A nanobody against archaeal ribonuclease P protein component 2

The starting design is a nanobody of 119 residues that lies across a largely hydrophobic face of ribonuclease P protein component 2, from Archaea. All structures here are computed, and every statement about binding is a prediction from a modelled interface, not a measurement. Residues are numbered sequentially along each chain, without an antibody numbering scheme.

Target sequence: MKITKSKKATIPAAHRDKKRYVLFEVLNADLGEKDFYFGFWIELLSFFGSKGLAEINPKIVLYKNNKAIVKCKRGKEVELIAGTAFIEKIRNKKVIINPLLTSGTIKTIKEFAGFDTTKRVENEEKLVKETKSVNKK

Starting design: QVKLQESGGGLVQPGGSLRLSCASSVPFNKLIFIGWYRQAPGKQRELVAGIINPRLTRYADSVKGRFTISRDDAKNTVFLQMNSLTTEDTAVYYCNAKRRRRSYVHSYWGQGTQVTVSS

In silico complex, binder last:
Amino acid sequence: MKITKSKKATIPAAHRDKKRYVLFEVLNADLGEKDFYFGFWIELLSFFGSKGLAEINPKIVLYKNNKAIVKCKRGKEVELIAGTAFIEKIRNKKVIINPLLTSGTIKTIKEFAGFDTTKRVENEEKLVKETKSVNKK
Amino acid sequence: QVKLQESGGGLVQPGGSLRLSCASSVPFNKLIFIGWYRQAPGKQRELVAGIINPRLTRYADSVKGRFTISRDDAKNTVFLQMNSLTTEDTAVYYCNAKRRRRSYVHSYWGQGTQVTVSS
């Protein structure tokens, strides 16, 4: 009986397969956490509407040092990134919301962003160099 | 790699018009975003207008009603029609494209084209 499927083993993998994380950086202004949370949500709601927002289901997981980790439904990270490209202001401050990385795990994002600082400085420098070489301008 | 080539900038009097072009080395269905930013002397780069997917466009508040973004899919070219220009529109205008490859999101910029609005 498959039923097996048993319940016992299914939950962690299914949960991980249903979400993705996107790292953004906020350029052009220093925003406090409350301003980012409020303004980012309002801008996304304005852009996507209630139905579109529910389909993407974005949640701000962490905001620190002008970097934001945003969770969304798997497969919707491109839509999330596209919508954030049109955000021009948060709380009346002009900003650019620049996407940097997507991942299935928040650990990878935190390591890249430097929220776990001891061993990640070296890795962050490598990734920045790769990003700069791609974006030569 | 996405290569972007802008053209169409120049000197124009206040009230005048210009049309900028940006040719992309890849078709637009390979991009998350294609659009225009600008940077005036001493200021930070700011969004002017952009397109997501063939039909969704957005404009900065300062240019709504005066600027129109459009594209020619067959030529992989995006345009910015700029009407009723004022001296506040003087800037280098940059074409920007965003593309996701694997985990990374890459931004590609053109070299910029100067727009100067002056009597």

In CDR1, binder I32 and F33 rest on a target helix bearing V78, I81, A85 and F86. CDR2 residues I52, L56 and R58 cover target A82, F86 and F47, while CDR3 follows the strand from target P99 to T102. The framework also takes part, with Y37 against target I96, L47 against target F86, and E46 forming a salt bridge to target K94.

The first mutant, R100L/S103D, improves predicted affinity for the target. In CDR3, R100 pairs with target E77 but also lies near the positive charge of target R20. Leucine gives up both interactions and settles against target T102. D103 keeps the backbone hydrogen bonding that serine makes with T102, adds further contact with that residue and forms a salt bridge to R20. Replacing a repulsion with an attraction plausibly explains the gain, although the two changes are not separated. Both are carried forward in the running best.

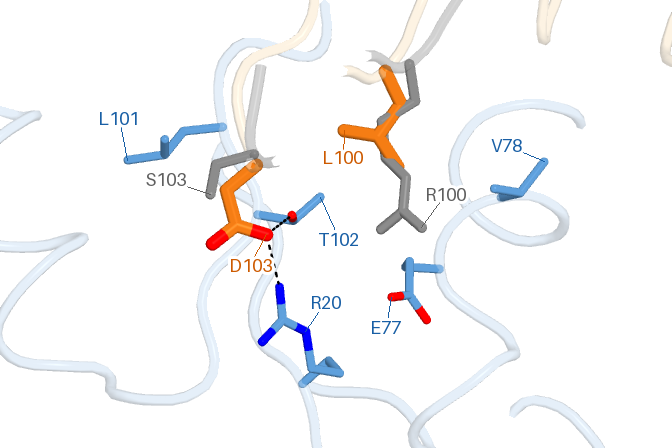
Binder changes R100L and S103D near target R20, E77 and T102, with old side chains in gray, new ones in orange and target residues in blue. Each close-up shows one of several predicted models, with close polar atoms joined by dashes; the text follows the consensus of the predictions, so the two can differ.

With L100Y, the binder is expected to bind about as before. Tyrosine keeps leucine's contact with target T102, hydrogen-bonds to it and reaches target V78, but binder I32 loses contact with target I81. These effects may cancel, and leucine stays.

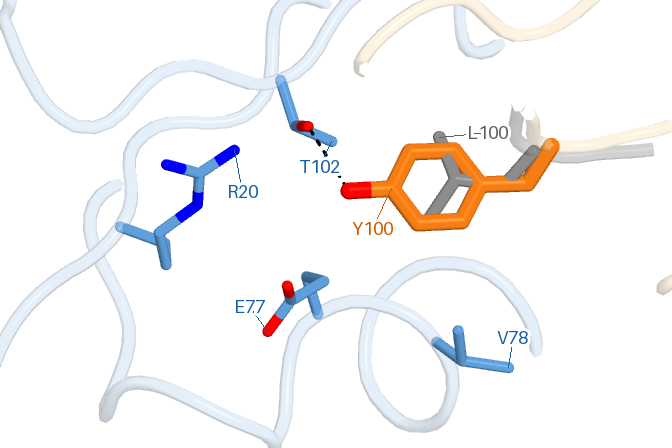
L100Y beside target R20, E77, V78 and T102.

According to the prediction, Y59E/V105L binds much like the running best. CDR2 position 59 only grazes target E88 as either residue. In CDR3, L105 preserves valine's contacts with target P99 and L100, including the backbone hydrogen bond to the latter, and extends to target I81. The extra reach brings no evident benefit in this pair, which is not retained.

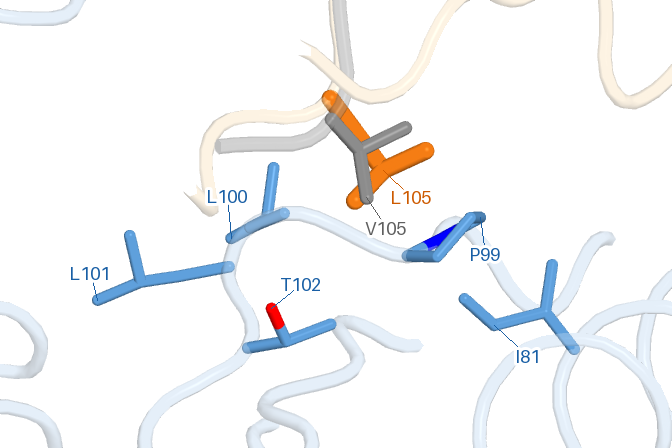
V105L among target I81, P99, L100 and T102.

D103Y/S107Y yields a looser binder in the model. Tyrosine at 103 keeps the backbone pairing with target T102 but loses aspartate's other contacts there and its salt bridge to target R20. Further along CDR3, Y107 trades serine's hydrogen bond to target S133 for bonds to target N98, P99 and N135, while binder K98 comes away from P99. The new bonds apparently fail to repay the losses, among which the salt bridge is a likely contributor.

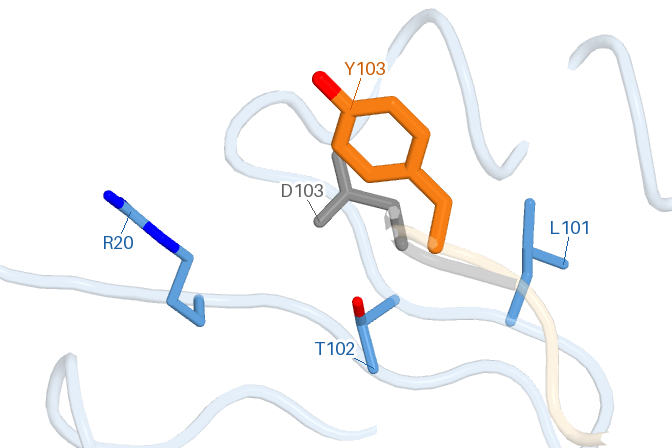
D103Y near target R20, L101 and T102.

For Y59F/L100F, predicted affinity falls sharply. Position 59 remains at the margin of target E88. F100 adds target V78 to leucine's contact with T102, as tyrosine does, but has no hydroxyl to offer T102, and binder D103 loses a hydrogen bond to that residue. A purely nonpolar ring may fit poorly here, though this hardly accounts for so large a drop, and Y59F may share responsibility.

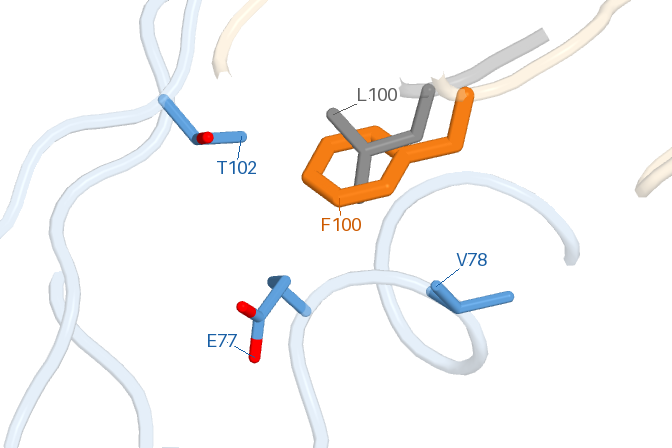
L100F beside target E77, V78 and T102.

Carrying R58W/Y108E, the binder is expected to bind far less readily. R58 lies against both target F47 and F86, whereas tryptophan leaves F47 and sits on F86 and E88. The pose shifts, and binder I32 gains contact with target A82. Since CDR3 position 108 makes no lasting contact before or after, the rigid ring at 58 is the likelier cause.

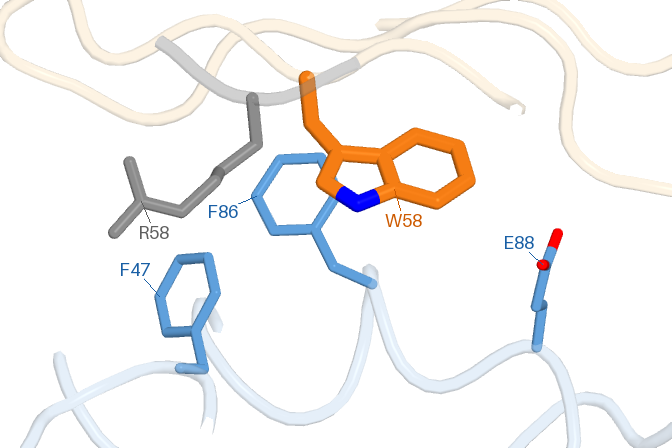
R58W near target F47, F86 and E88.

The prediction places R58V far below the running best. No reliable pose emerges, so valine's contacts cannot be described. This single change does show that the design depends on position 58, probably because a short, branched side chain cannot span target F47 and F86 as arginine does.

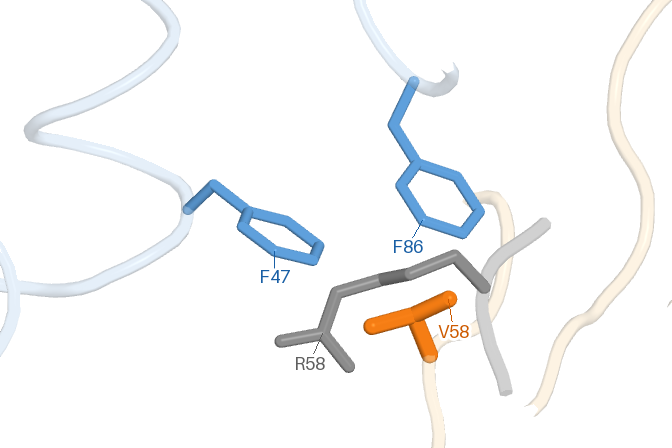
R58V with target F47 and F86.

Applied to the running best, R55D/H106Y gives a binder of about equal computed affinity. CDR2 position 55 has no persistent contact with either charge, and in CDR3 tyrosine loses only histidine's glancing contact with target E130. Both positions seem peripheral, and neither change is kept.

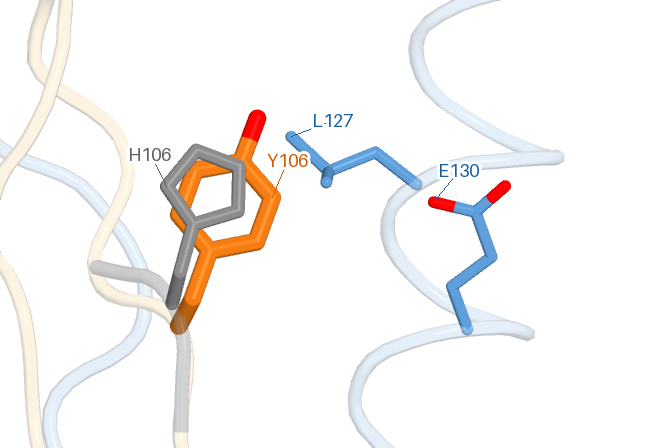
H106Y near target L127 and E130.

With G50D/I52F, predicted affinity worsens greatly. In CDR2, G50 lies just within reach of target F86, and I52 rests on target A82 and F86. The mutant adopts a different pose, in which F52 also meets target A85 and D50 brushes target N98. A charge beside this hydrophobic patch, a larger ring, or both may make the original arrangement unfavorable.

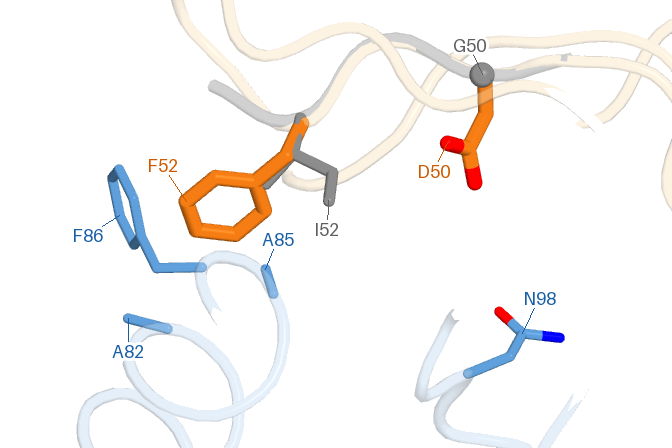
G50D and I52F near target A82, A85, F86 and N98, with the old binder laid onto the new pose.

After K98L, the binder is expected to bind the target more readily. Both side chains at this CDR3 position lie against target P99, but leucine does so without bringing a charge to a nonpolar surface. Elsewhere, binder I32 gains contact with target A82, and framework D61 forms a salt bridge to target K89, suggesting that the whole binder seats better. K98L joins the running best.

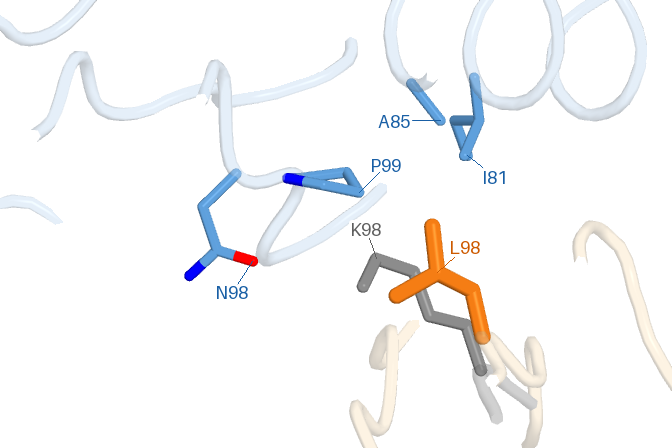
K98L among target I81, A85, N98 and P99.

According to the prediction, T57D/S107G binds far worse than the running best. Aspartate loses the faint contact of T57 with target F86, position 107 now has no stable contact as either serine or glycine, and the salt bridge from binder D61 to target K89 disappears. The direct contacts explain little of the decline. Altered loop shape or flexibility is one possibility.

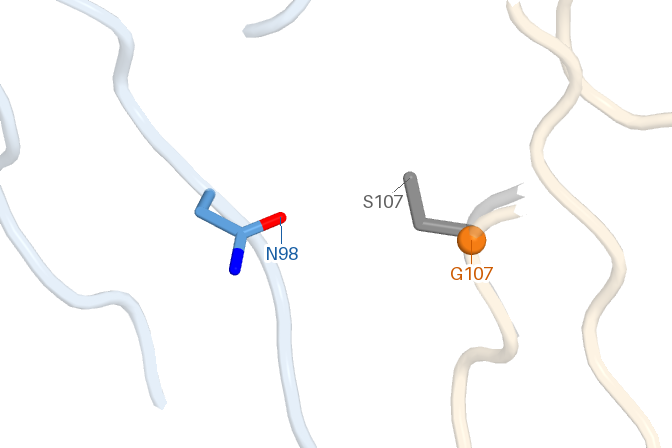
S107G near target N98.

R58K/S107D produces a binder that is modelled as weaker. In the running best, R58 forms a salt bridge with target E43 as well as covering F47 and F86. Lysine keeps the bridge and the F86 contact, and adds a hydrogen bond to the F86 backbone, but leaves F47. D107 only skims target N98, and binder Y104 gains contact with target E130. Positive charge alone may therefore be insufficient at 58, where arginine's broad, flat end suits aromatic neighbors, although S107D could also contribute.

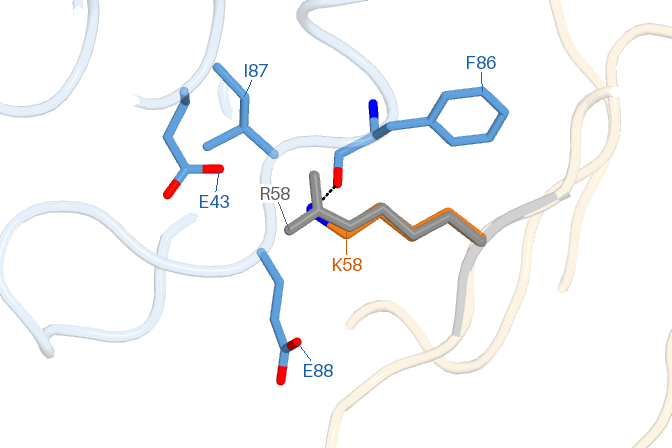
R58K near target E43, F86 and E88, with the old binder laid onto the new pose.

For G50M, computed affinity drops steeply. Methionine makes fuller contact with target F86 than glycine does, but binder F33 loses F86, Y37 loses target I96, and R45 loses its backbone hydrogen bond to target N28. The added side chain appears to act as a wedge, gaining one local contact at the expense of the surrounding fit.

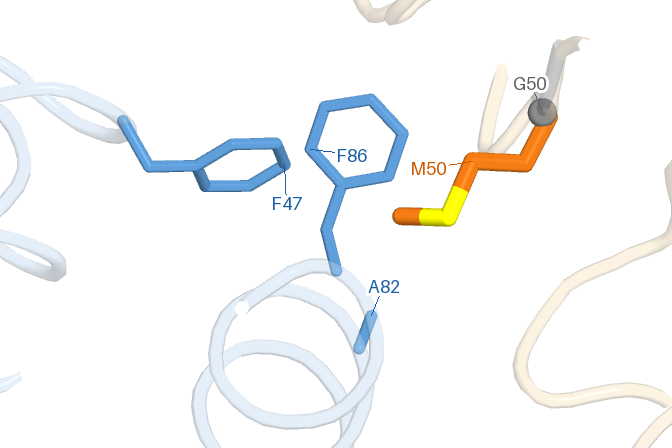
G50M near target F47, A82 and F86, with the old binder laid onto the new pose.

With F33T/Y104R, the binder is predicted to bind more readily. In CDR1, F33 covers target A85 and F86, whereas the smaller threonine meets A82 and F86. In CDR3, R104 retains tyrosine's contacts with target L101 and F112, presumably through its long aliphatic stem. Less bulk at 33 may let the loop sit more comfortably on the helix, but the gain belongs to the pair, and both changes enter the running best.

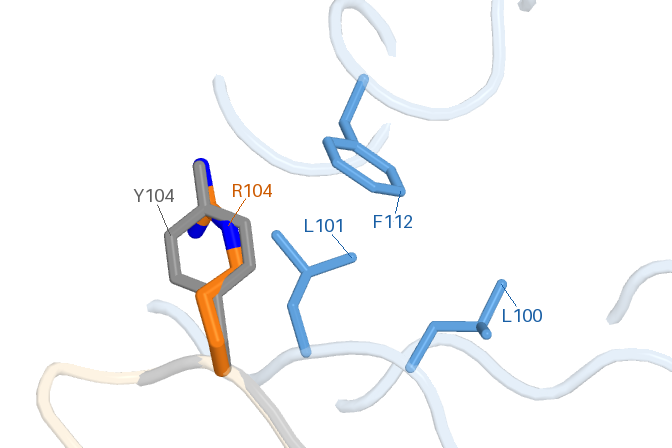
Y104R beside target L100, L101 and F112.

The prediction has I34L/G50N binding worse than the running best. In CDR1, leucine loses isoleucine's marginal contact with target F86. N50 lies against F86 and hydrogen-bonds to the backbone of target A85, yet binder T33 is parted from F86. As with methionine, filling the space at 50 seems to displace a neighbor, though I34L may play a part.

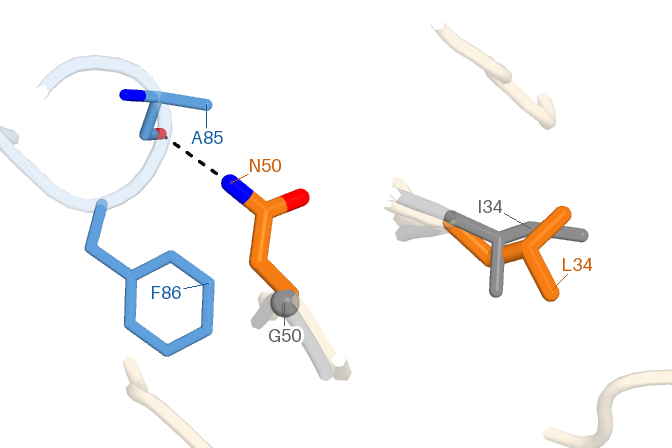
G50N and I34L beside target A85 and F86.

R104S yields a binder predicted to be roughly equivalent to the running best. Serine gives up arginine's contacts with target L101 and F112 and only brushes target L100 and L101. Those contacts thus seem dispensable, which hints that F33T matters more in the earlier pair. Arginine is nonetheless retained.

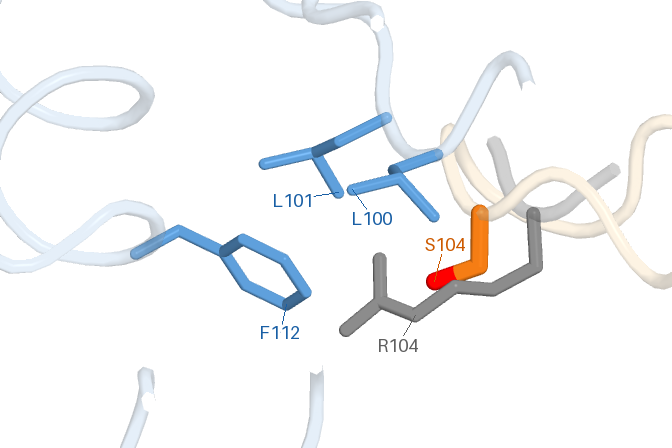
R104S near target L100, L101 and F112.

When G50M is made in the background containing T33, predicted affinity again falls sharply. Methionine touches target A85 and F86, where glycine scarcely reaches F86. However, binder T33 loses F86, and D61 loses both its backbone hydrogen bond to target E88 and its salt bridge to target K89. The smaller residue at 33 evidently does not make room for methionine.

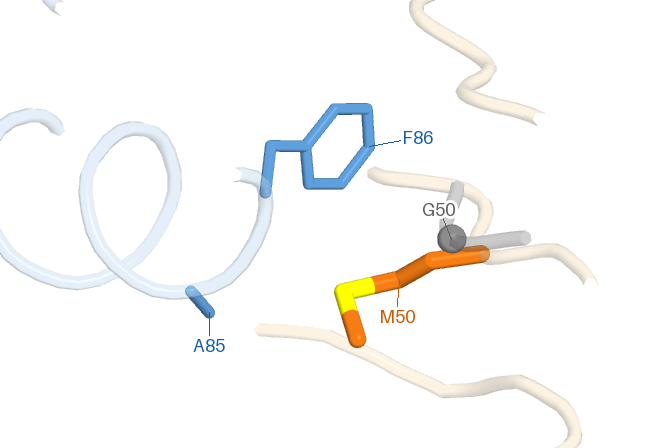
G50M beside target A85 and F86.

With I32T/L98Y, the binder is expected to bind about as readily as before. T32 keeps isoleucine's contacts with target V78 and I81 but loses A82. Y98 preserves leucine's contact with target P99, reaches A85 and hydrogen-bonds to target N98. A loss at one site may offset a gain at the other, and the running best is unchanged.

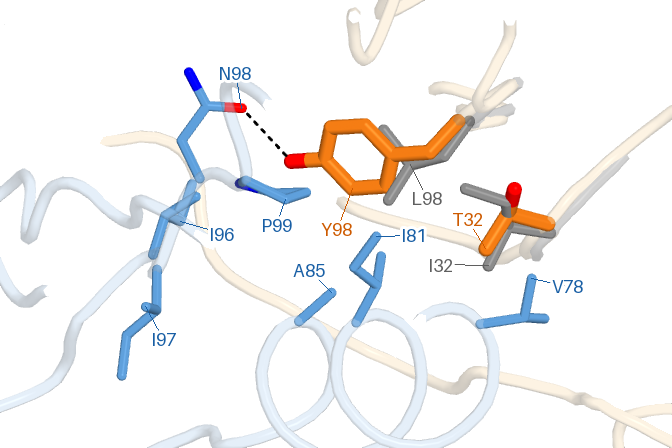
I32T and L98Y among target V78, I81, A85, N98 and P99.

The best design overall combines F33T/K98L/R100L/S103D/Y104R. It is predicted to bind far better than the starting design, with a confidently modelled interface.

Final design: QVKLQESGGGLVQPGGSLRLSCASSVPFNKLITIGWYRQAPGKQRELVAGIINPRLTRYADSVKGRFTISRDDAKNTVFLQMNSLTTEDTAVYYCNALRLRRDRVHSYWGQGTQVTVSS

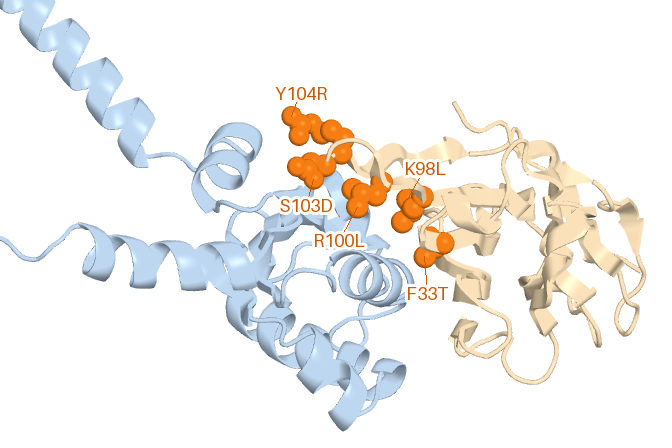
The final complex, with the target in pale blue, the binder in pale orange and side chains that differ from the start as orange spheres.

Taken together, the predictions favor a binder that fits closely over the target's hydrophobic patch around F47, A82 and F86. Isoleucines at binder positions 32 and 52 and a compact threonine at 33 cover the helix, and glycine at 50 appears to leave the necessary clearance. Arginine is favored at 58, where it spans both phenylalanines and pairs with target E43. Along the target strand, the predictions favor leucines at binder 98 and 100, against P99 and T102, with tyrosine tolerated at 100 and, alongside I32T, at 98. Aspartate at 103 complements target R20, and binder 103 and 105 supply backbone hydrogen bonds. Framework E46 and D61 pair with target K94 and K89, while binder positions 55, 104 and 106 appear permissive.

The changes to avoid, by these predictions, are added bulk or charge at 50, replacement of R58 and, less certainly, phenylalanine at 100 or loss of the acid at 103. On this target, a new contact seems worthwhile only when the existing ones survive it.